# Reading the interface of a minibinder and a Toxicofera C-factor-like protein

The surface covered by the binder was a patch of helices and loops on a C-factor-like protein from Toxicofera, where exposed tryptophans and a leucine lay near polar and positively charged side chains. A 63-residue minibinder rested two helices against it. All structures here were modelled, and the effects on binding are estimates that no experiment has tested.

Target sequence, possibly a single domain: MEDFRVRSVLVTGADRGIGLGLVQQFMNLPHPPGLIFATCRHPDGTKGQGRAPPGAHFTPSSSLGPDVTDTESIRGAAQKVREHLKGRGLNLLINNAGIACDTTLDSETAETMRAVYDTNTVGPMRVSQAFFPLLQTAALWSSCPRMSCIKAAIINLSSCFGSLSTLEEWQRKQVVGYRCSKAALNMLTRCQARGYGCWGILCISLHPGGVKTGLDAEEEVLSVASSTQAILQVLARLSTSDNGCFLDWRGQVVPW

Starting binder: MRERYLRMAEQLKERLEELKEDFKDGDEEEFERLKKRFIAKIEELEEKAEEERRREGRGGYRR

Computed backbone of the complex, before any changes:
Amino acid sequence: MEDFRVRSVLVTGADRGIGLGLVQQFMNLPHPPGLIFATCRHPDGTKGQGRAPPGAHFTPSSSLGPDVTDTESIRGAAQKVREHLKGRGLNLLINNAGIACDTTLDSETAETMRAVYDTNTVGPMRVSQAFFPLLQTAALWSSCPRMSCIKAAIINLSSCFGSLSTLEEWQRKQVVGYRCSKAALNMLTRCQARGYGCWGILCISLHPGGVKTGLDAEEEVLSVASSTQAILQVLARLSTSDNGCFLDWRGQVVPW
Amino acid sequence: MRERYLRMAEQLKERLEELKEDFKDGDEEEFERLKKRFIAKIEELEEKAEEERRREGRGGYRR
């Protein structure tokens, strides 16, 4: 990790779980980012976590999460981030904010499906759209033609549950709306890789593994710390050949 | 494709104007370096648009 020197990072849903773990892992790097922007899905997303690490910028009450229905709120957050970046642009955008409703085919409603889709798919689309000019600027600061997280990248936290090729753990968890939302997020990633690649912006979907979220299965594969540590190792090695891929926390390709 | 390259070039021109404000109290030498990169990319896109114009003029030759 000595050579992973990303200047600026934004993580959505950073008030808890994987998002908070990612911020902590960035702060623990040998060369931490000069600017870390952490947003939350709730107004009091900083509750119980104590003080932000030195050098971190937490954007309180950011509406980049599940309840964002107002384009003005997202644009306001992007303007504040732009002001802190002072012409350097944003190097790394991590769309982590997400929700799940523990539904089945029988219990899924239009309302739960829409809510999950709005947060897990529309949210990343709106955030990426709002921050795209800053990613574009960051890419132009680099003379290197290779894509990387140090240059400019969008990382969409997805799930193996969104794989069309597999139906992981169907007997244990149906989560129909969640699966659909993550499959749609995977397609959004493909679109972003195609459309943003000409600017040197790397776009991937990333499955963080089976991580305890405090809601569900006792058979956790990974702690938050283990997952986020592995994710940073993957991010450090991403290159142009990874653009538009679906990877897991080990850096292995996940079937679409 | 010609129109897409031209739209991308115009987008960068507008962003370059915005960047002047971001650097108003900053290092002029750094701004000039970034400005040169923007201009180089704009010229690249405009050249690609011109190449596409020439291809469109030859489109009937593939029949």

Below, residues numbered up to 63 belong to the binder, and all higher numbers belong to the target. At the start, the binder's first helix ran from target C198 and W199, past Q136 and P133, to R82 and G87. Its second helix lay along R88, L140, W141 and S143. Each variant was made from, and compared with, the best design so far, called the parent.

## 1. R37V

The first swap put a small, branched valine in place of R37, which packed against target W141 and S143 from the second helix. The variant was predicted to bind about as well as the parent, which was kept.

V37 lay against L140 and W141. Binder Q11 reached W199, while E30 lost its salt bridge to R88 and touched K86. These gains and losses may have roughly cancelled.

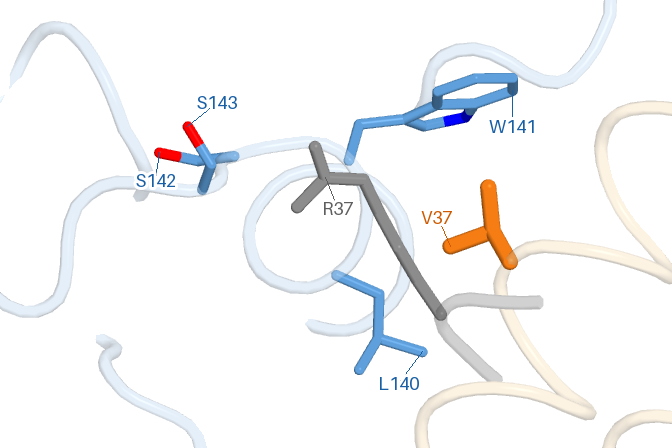
R37V beside target L140, W141, S142 and S143, with the old side chain gray, the new one orange and the target's residues blue. These views use one predicted model apiece and draw its polar contacts as dashes; only those that persist from model to model count as bonds in the text.

## 2. R37Y

The same arginine, resting on W141 and S143, became tyrosine. Set against the target, this variant gave a predicted loss in affinity and was dropped.

The model could not place it reliably, leaving no new contacts to interpret. Possibly a rigid ring was harder to fit beside W141 than a flexible arginine or compact valine.

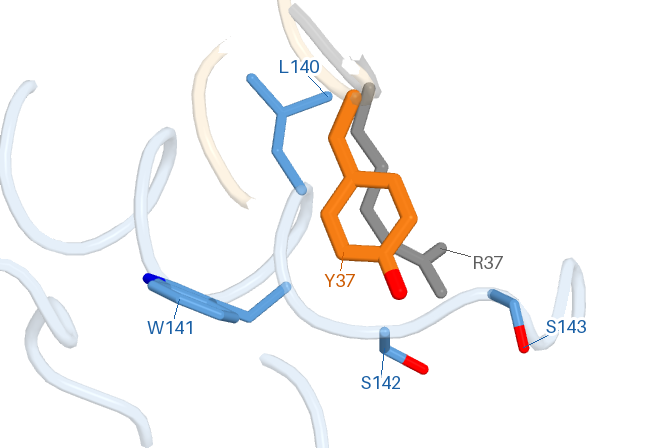
R37Y with target L140, W141, S142 and S143.

## 3. L34I

L34, on the second helix, touched target W141 and was swapped for its isomer isoleucine. Binding was expected to be stronger than the parent's, and L34I was carried forward.

I34 reached both L140 and W141. Binder R37 gave up packing on W141 and hydrogen-bonded to the L140 backbone, while R33 drew near the like-charged R88. Isoleucine branches closer to the backbone than leucine, a shape that probably suited this hydrophobic patch better.

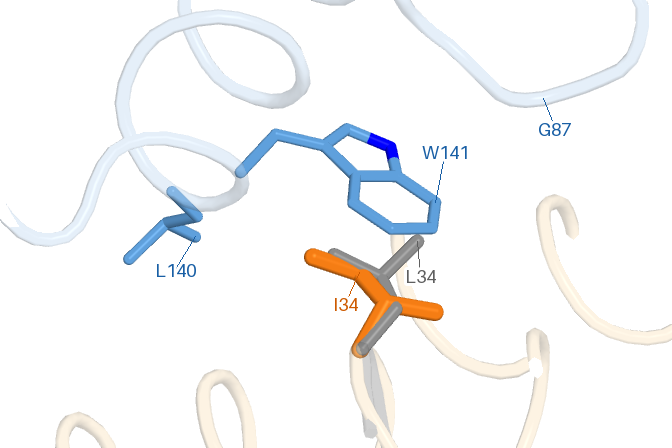
L34I near target G87, L140 and W141.

## 4. R37V with I34 in place

Valine again replaced R37, which now hydrogen-bonded to the backbone of target L140 and W141. The modelled interaction was essentially unaffected, so the parent stayed.

V37 packed on L140, I34 lost its contact with that residue, and R33 moved away from R88. Either the arginine's exposed hydrogen bonds were worth little, or valine's packing made up for them.

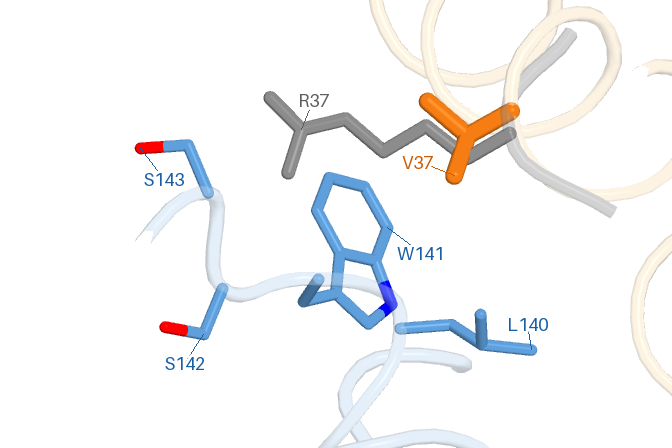
R37V alongside target L140, W141, S142 and S143.

## 5. D22Y

D22, on the first helix, formed a salt bridge with target R82 and was changed to tyrosine. The variant showed poorer predicted binding and was set aside.

Y22 lay on K86 and G87. Binder Q11 and E18 lost their hydrogen bonds to Q136 and R82, and F23 left G87, although K41 gained a hydrogen bond to the C198 backbone. Replacing a small anion with a bulky neutral ring removed the charge pairing and may have shifted the helix.

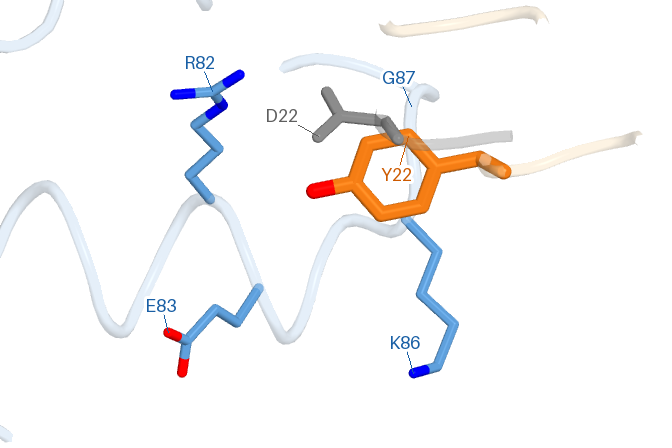
D22Y among target R82, E83, K86 and G87.

## 6. R15K

R15, in the middle of the first helix, packed on target P133 and hydrogen-bonded to Q136. Lysine took its place. Computed engagement of the target waned, and the parent was retained.

K15 packed on P133 and T137 and hydrogen-bonded to T137 and the P133 backbone. However, neither it nor Q11 bonded to Q136, and R37 lost its bond to the L140 backbone. Since the charge was unchanged, arginine's reach and broad guanidinium group probably mattered.

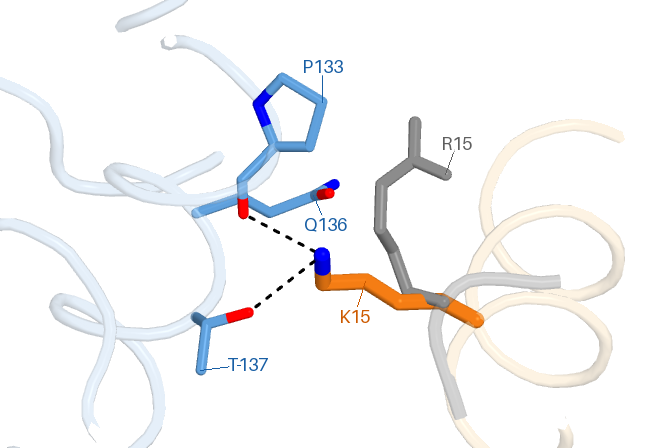
R15K facing target P133, Q136 and T137.

## 7. E18D

E18, on the first helix, packed against target R82 and shared a backbone hydrogen bond with it. Shortened to aspartate, it gave a variant predicted to bind about as avidly as the parent, and the swap was not kept.

D18 still touched R82, with a salt bridge replacing the hydrogen bond. Either acid seemed adequate here, perhaps because an exposed salt bridge gains little over contact with water.

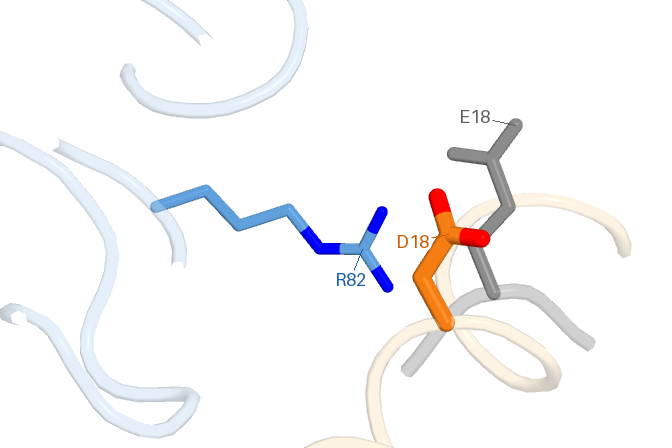
E18D next to target R82.

## 8. D22E and R37I

This variant lengthened D22, the salt-bridge partner of target R82, to glutamate. It also put isoleucine in place of R37, which bonded to the backbone of L140 and W141. The calculation gave a large loss in predicted affinity, and neither swap survived.

E22 touched R82 without forming the salt bridge, and I37 packed on L140 and W141. Binder L19 left G87, F23 left W141, and E18 lost its hydrogen bond to R82. Valine's tolerance at 37 cast some suspicion on D22E, but neither swap was tested alone.

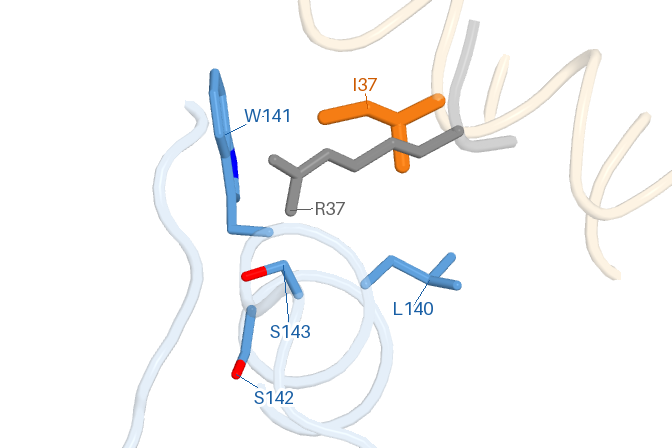
R37I against target L140, W141, S142 and S143.

## 9. R33I

R33, on the second helix, sat close to the like-charged target R88 and was swapped for isoleucine. Binding was expected to be on par with the parent, which remained in place.

I33 made no lasting contact with the target. Any repulsion was presumably mild, since flexible arginines at an interface's edge can turn toward water.

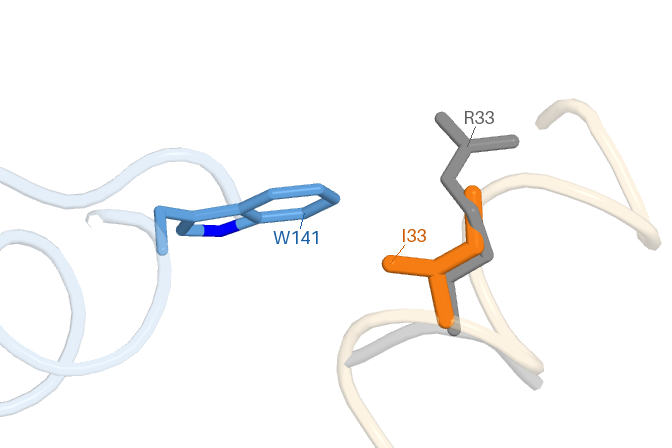
R33I with target W141.

## 10. L12F and K41R

L12, on the first helix, touched target W199, and K41, on the second, touched L140. They became phenylalanine and arginine. The model favoured the interaction over the parent's, and both swaps were carried forward.

F12 spanned L140 and W199, while R41 stayed on L140. Binder Q11, R15 and D22 added packing against W199, Q136 and R82, respectively, although E18 lost its hydrogen bond to R82 and F23 left G87. The larger ring plausibly filled space between hydrophobic residues, but the credit could not be divided between the swaps.

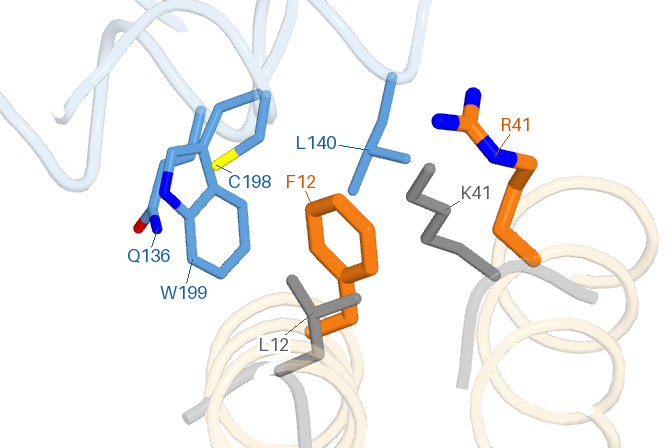
L12F and K41R with target Q136, L140, C198 and W199.

## 11. I34L

I34, packed against target W141, was returned to leucine. The variant showed much poorer predicted binding, so isoleucine stayed.

No trustworthy bound arrangement emerged. The result agreed with the earlier preference for isoleucine, but contacts could not explain its size, as the starting design had accommodated leucine. The intervening swaps may have made shape at 34 more important.

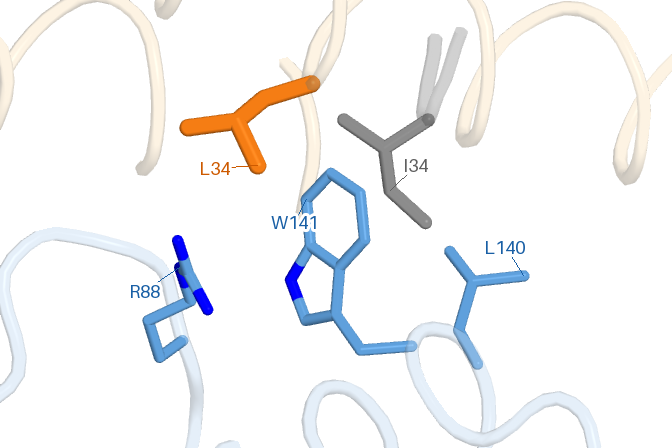
I34L near target R88, L140 and W141.

## 12. E30P

E30, early in the second helix, formed a salt bridge with target R88 and packed on W141. It was replaced by proline. Modelled engagement fell sharply, and the variant was discarded.

P30 only grazed W141, while R15 and D22 lost packing on Q136 and R82. Proline carries no charge and lacks the backbone NH used in helical hydrogen bonds. Because the salt bridge had vanished in variant 1 without a net penalty, helix distortion may have contributed here.

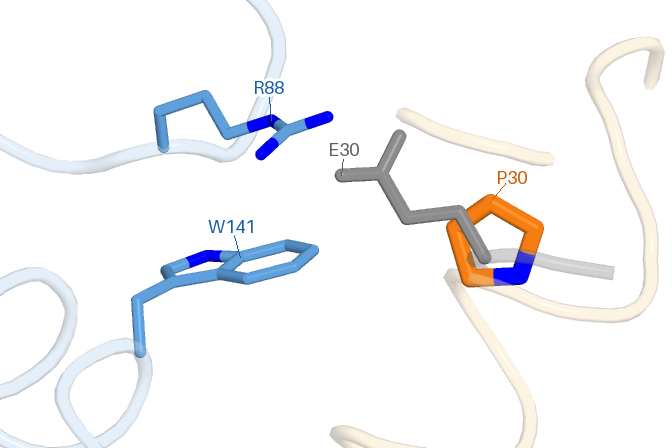
E30P beside target R88 and W141.

## 13. F23M

F23, at the end of the first helix, rested on target W141 and was swapped for methionine. The variant was predicted to bind more avidly than the parent and replaced it.

M23 kept the W141 contact, and D22 gained packing on G87. Such a small change in contacts hardly explained the result, though a flexible methionine may have settled against the tryptophan more easily than a rigid ring.

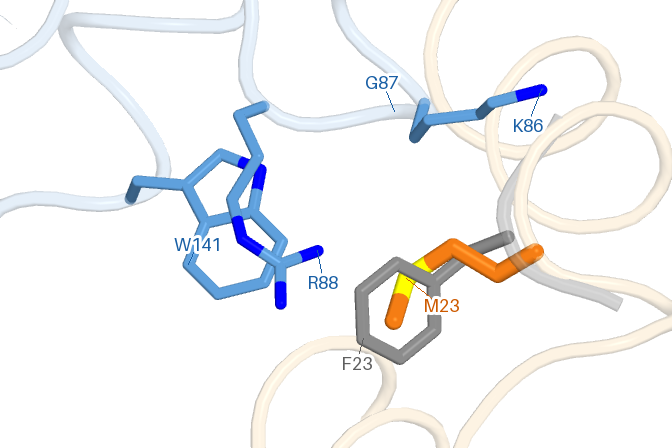
F23M among target K86, G87, R88 and W141.

## 14. R15L

Leucine replaced R15, which packed on target P133 and Q136 and hydrogen-bonded to Q136. The prediction was a large loss in affinity, and the parent stood.

L15 kept the packing but could not make the hydrogen bond, and Q11 lost its bond to Q136 too. Binder E30 left W141 and R41 left L140. New contacts, including a salt bridge from E18 to R82, evidently did not compensate. As with lysine, losing the polar contacts to Q136 was a likely cause.

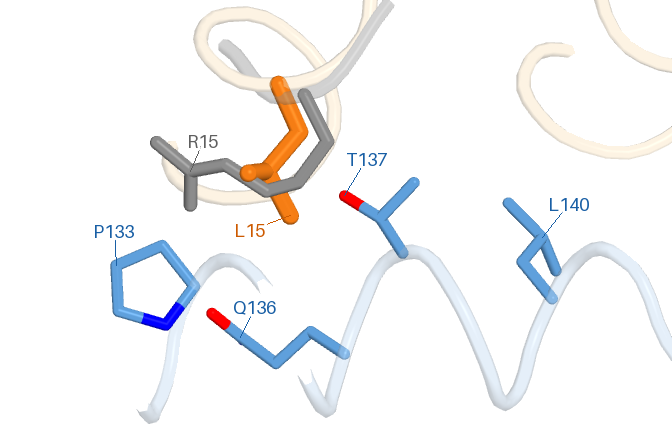
R15L facing target P133, Q136, T137 and L140.

## 15. R15L and I34L

Leucines replaced both R15, which contacted target P133 and Q136, and I34, which touched W141. Binding was expected to be far weaker than the parent's, and the pair was rejected.

The model found no dependable placement for the binder. Each swap had been unfavourable alone, and nothing suggested that one offset the other.

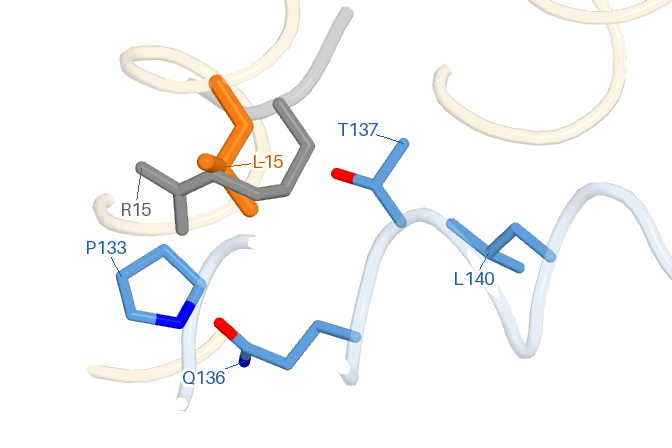
R15L with target P133, Q136, T137 and L140.

## 16. Q11M and R37N

Q11, on the first helix, hydrogen-bonded to target Q136 and packed on W199. R37 bonded to the W141 backbone and packed on W141 and S143. They became methionine and asparagine, respectively. The computed interaction was strongly disfavoured, so the parent was kept.

M11 packed on F132 and W199 without the bond to Q136, and N37 merely brushed L140. The loss at Q136 echoed the results at position 15, but either swap could have been responsible.

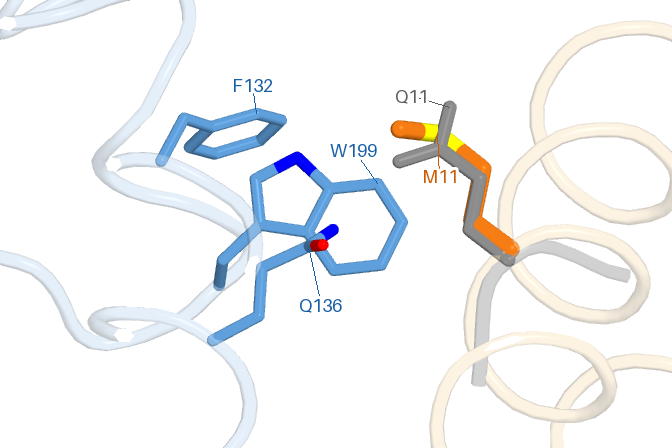
Q11M near target F132, Q136 and W199.

## What this target wants from a binder

The best design was variant 13, carrying L12F, F23M, L34I and K41R. It was predicted to bind far better than the start, with a confidently modelled interface.

Final binder: MRERYLRMAEQFKERLEELKEDMKDGDEEEFERIKKRFIARIEELEEKAEEERRREGRGGYRR

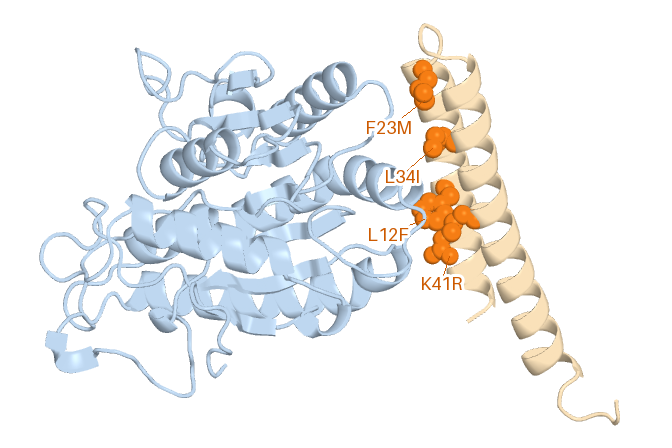
The whole final complex, with the target pale blue, the binder pale orange and side chains that differ from the start as orange spheres.

The predictions favoured well-fitted hydrophobic side chains around target L140, W141 and W199. Isoleucine was preferred to leucine at binder position 34, and methionine to phenylalanine at 23. F12 bridged L140 and W199, though it was only tested together with R41. M8, L19 and F38 completed the packing but were never varied.

The polar parts of the patch appeared to need particular partners. The predictions favoured arginine at 15, bonding to target Q136 alongside Q11, and the short acid D22 opposite R82. E30, opposite R88, was preferred to proline. There was more freedom at 18, which accepted either acid, at 33, which accepted isoleucine, and at 37, which accepted valine.

The models argued against tyrosine at 22 or 37, proline at 30, leucine at 34, and lysine or leucine at 15. They also disfavoured the pairs D22E with R37I and Q11M with R37N. Even swaps that preserved charge or size could lower predicted affinity, suggesting that shape and reach mattered as much as chemical class.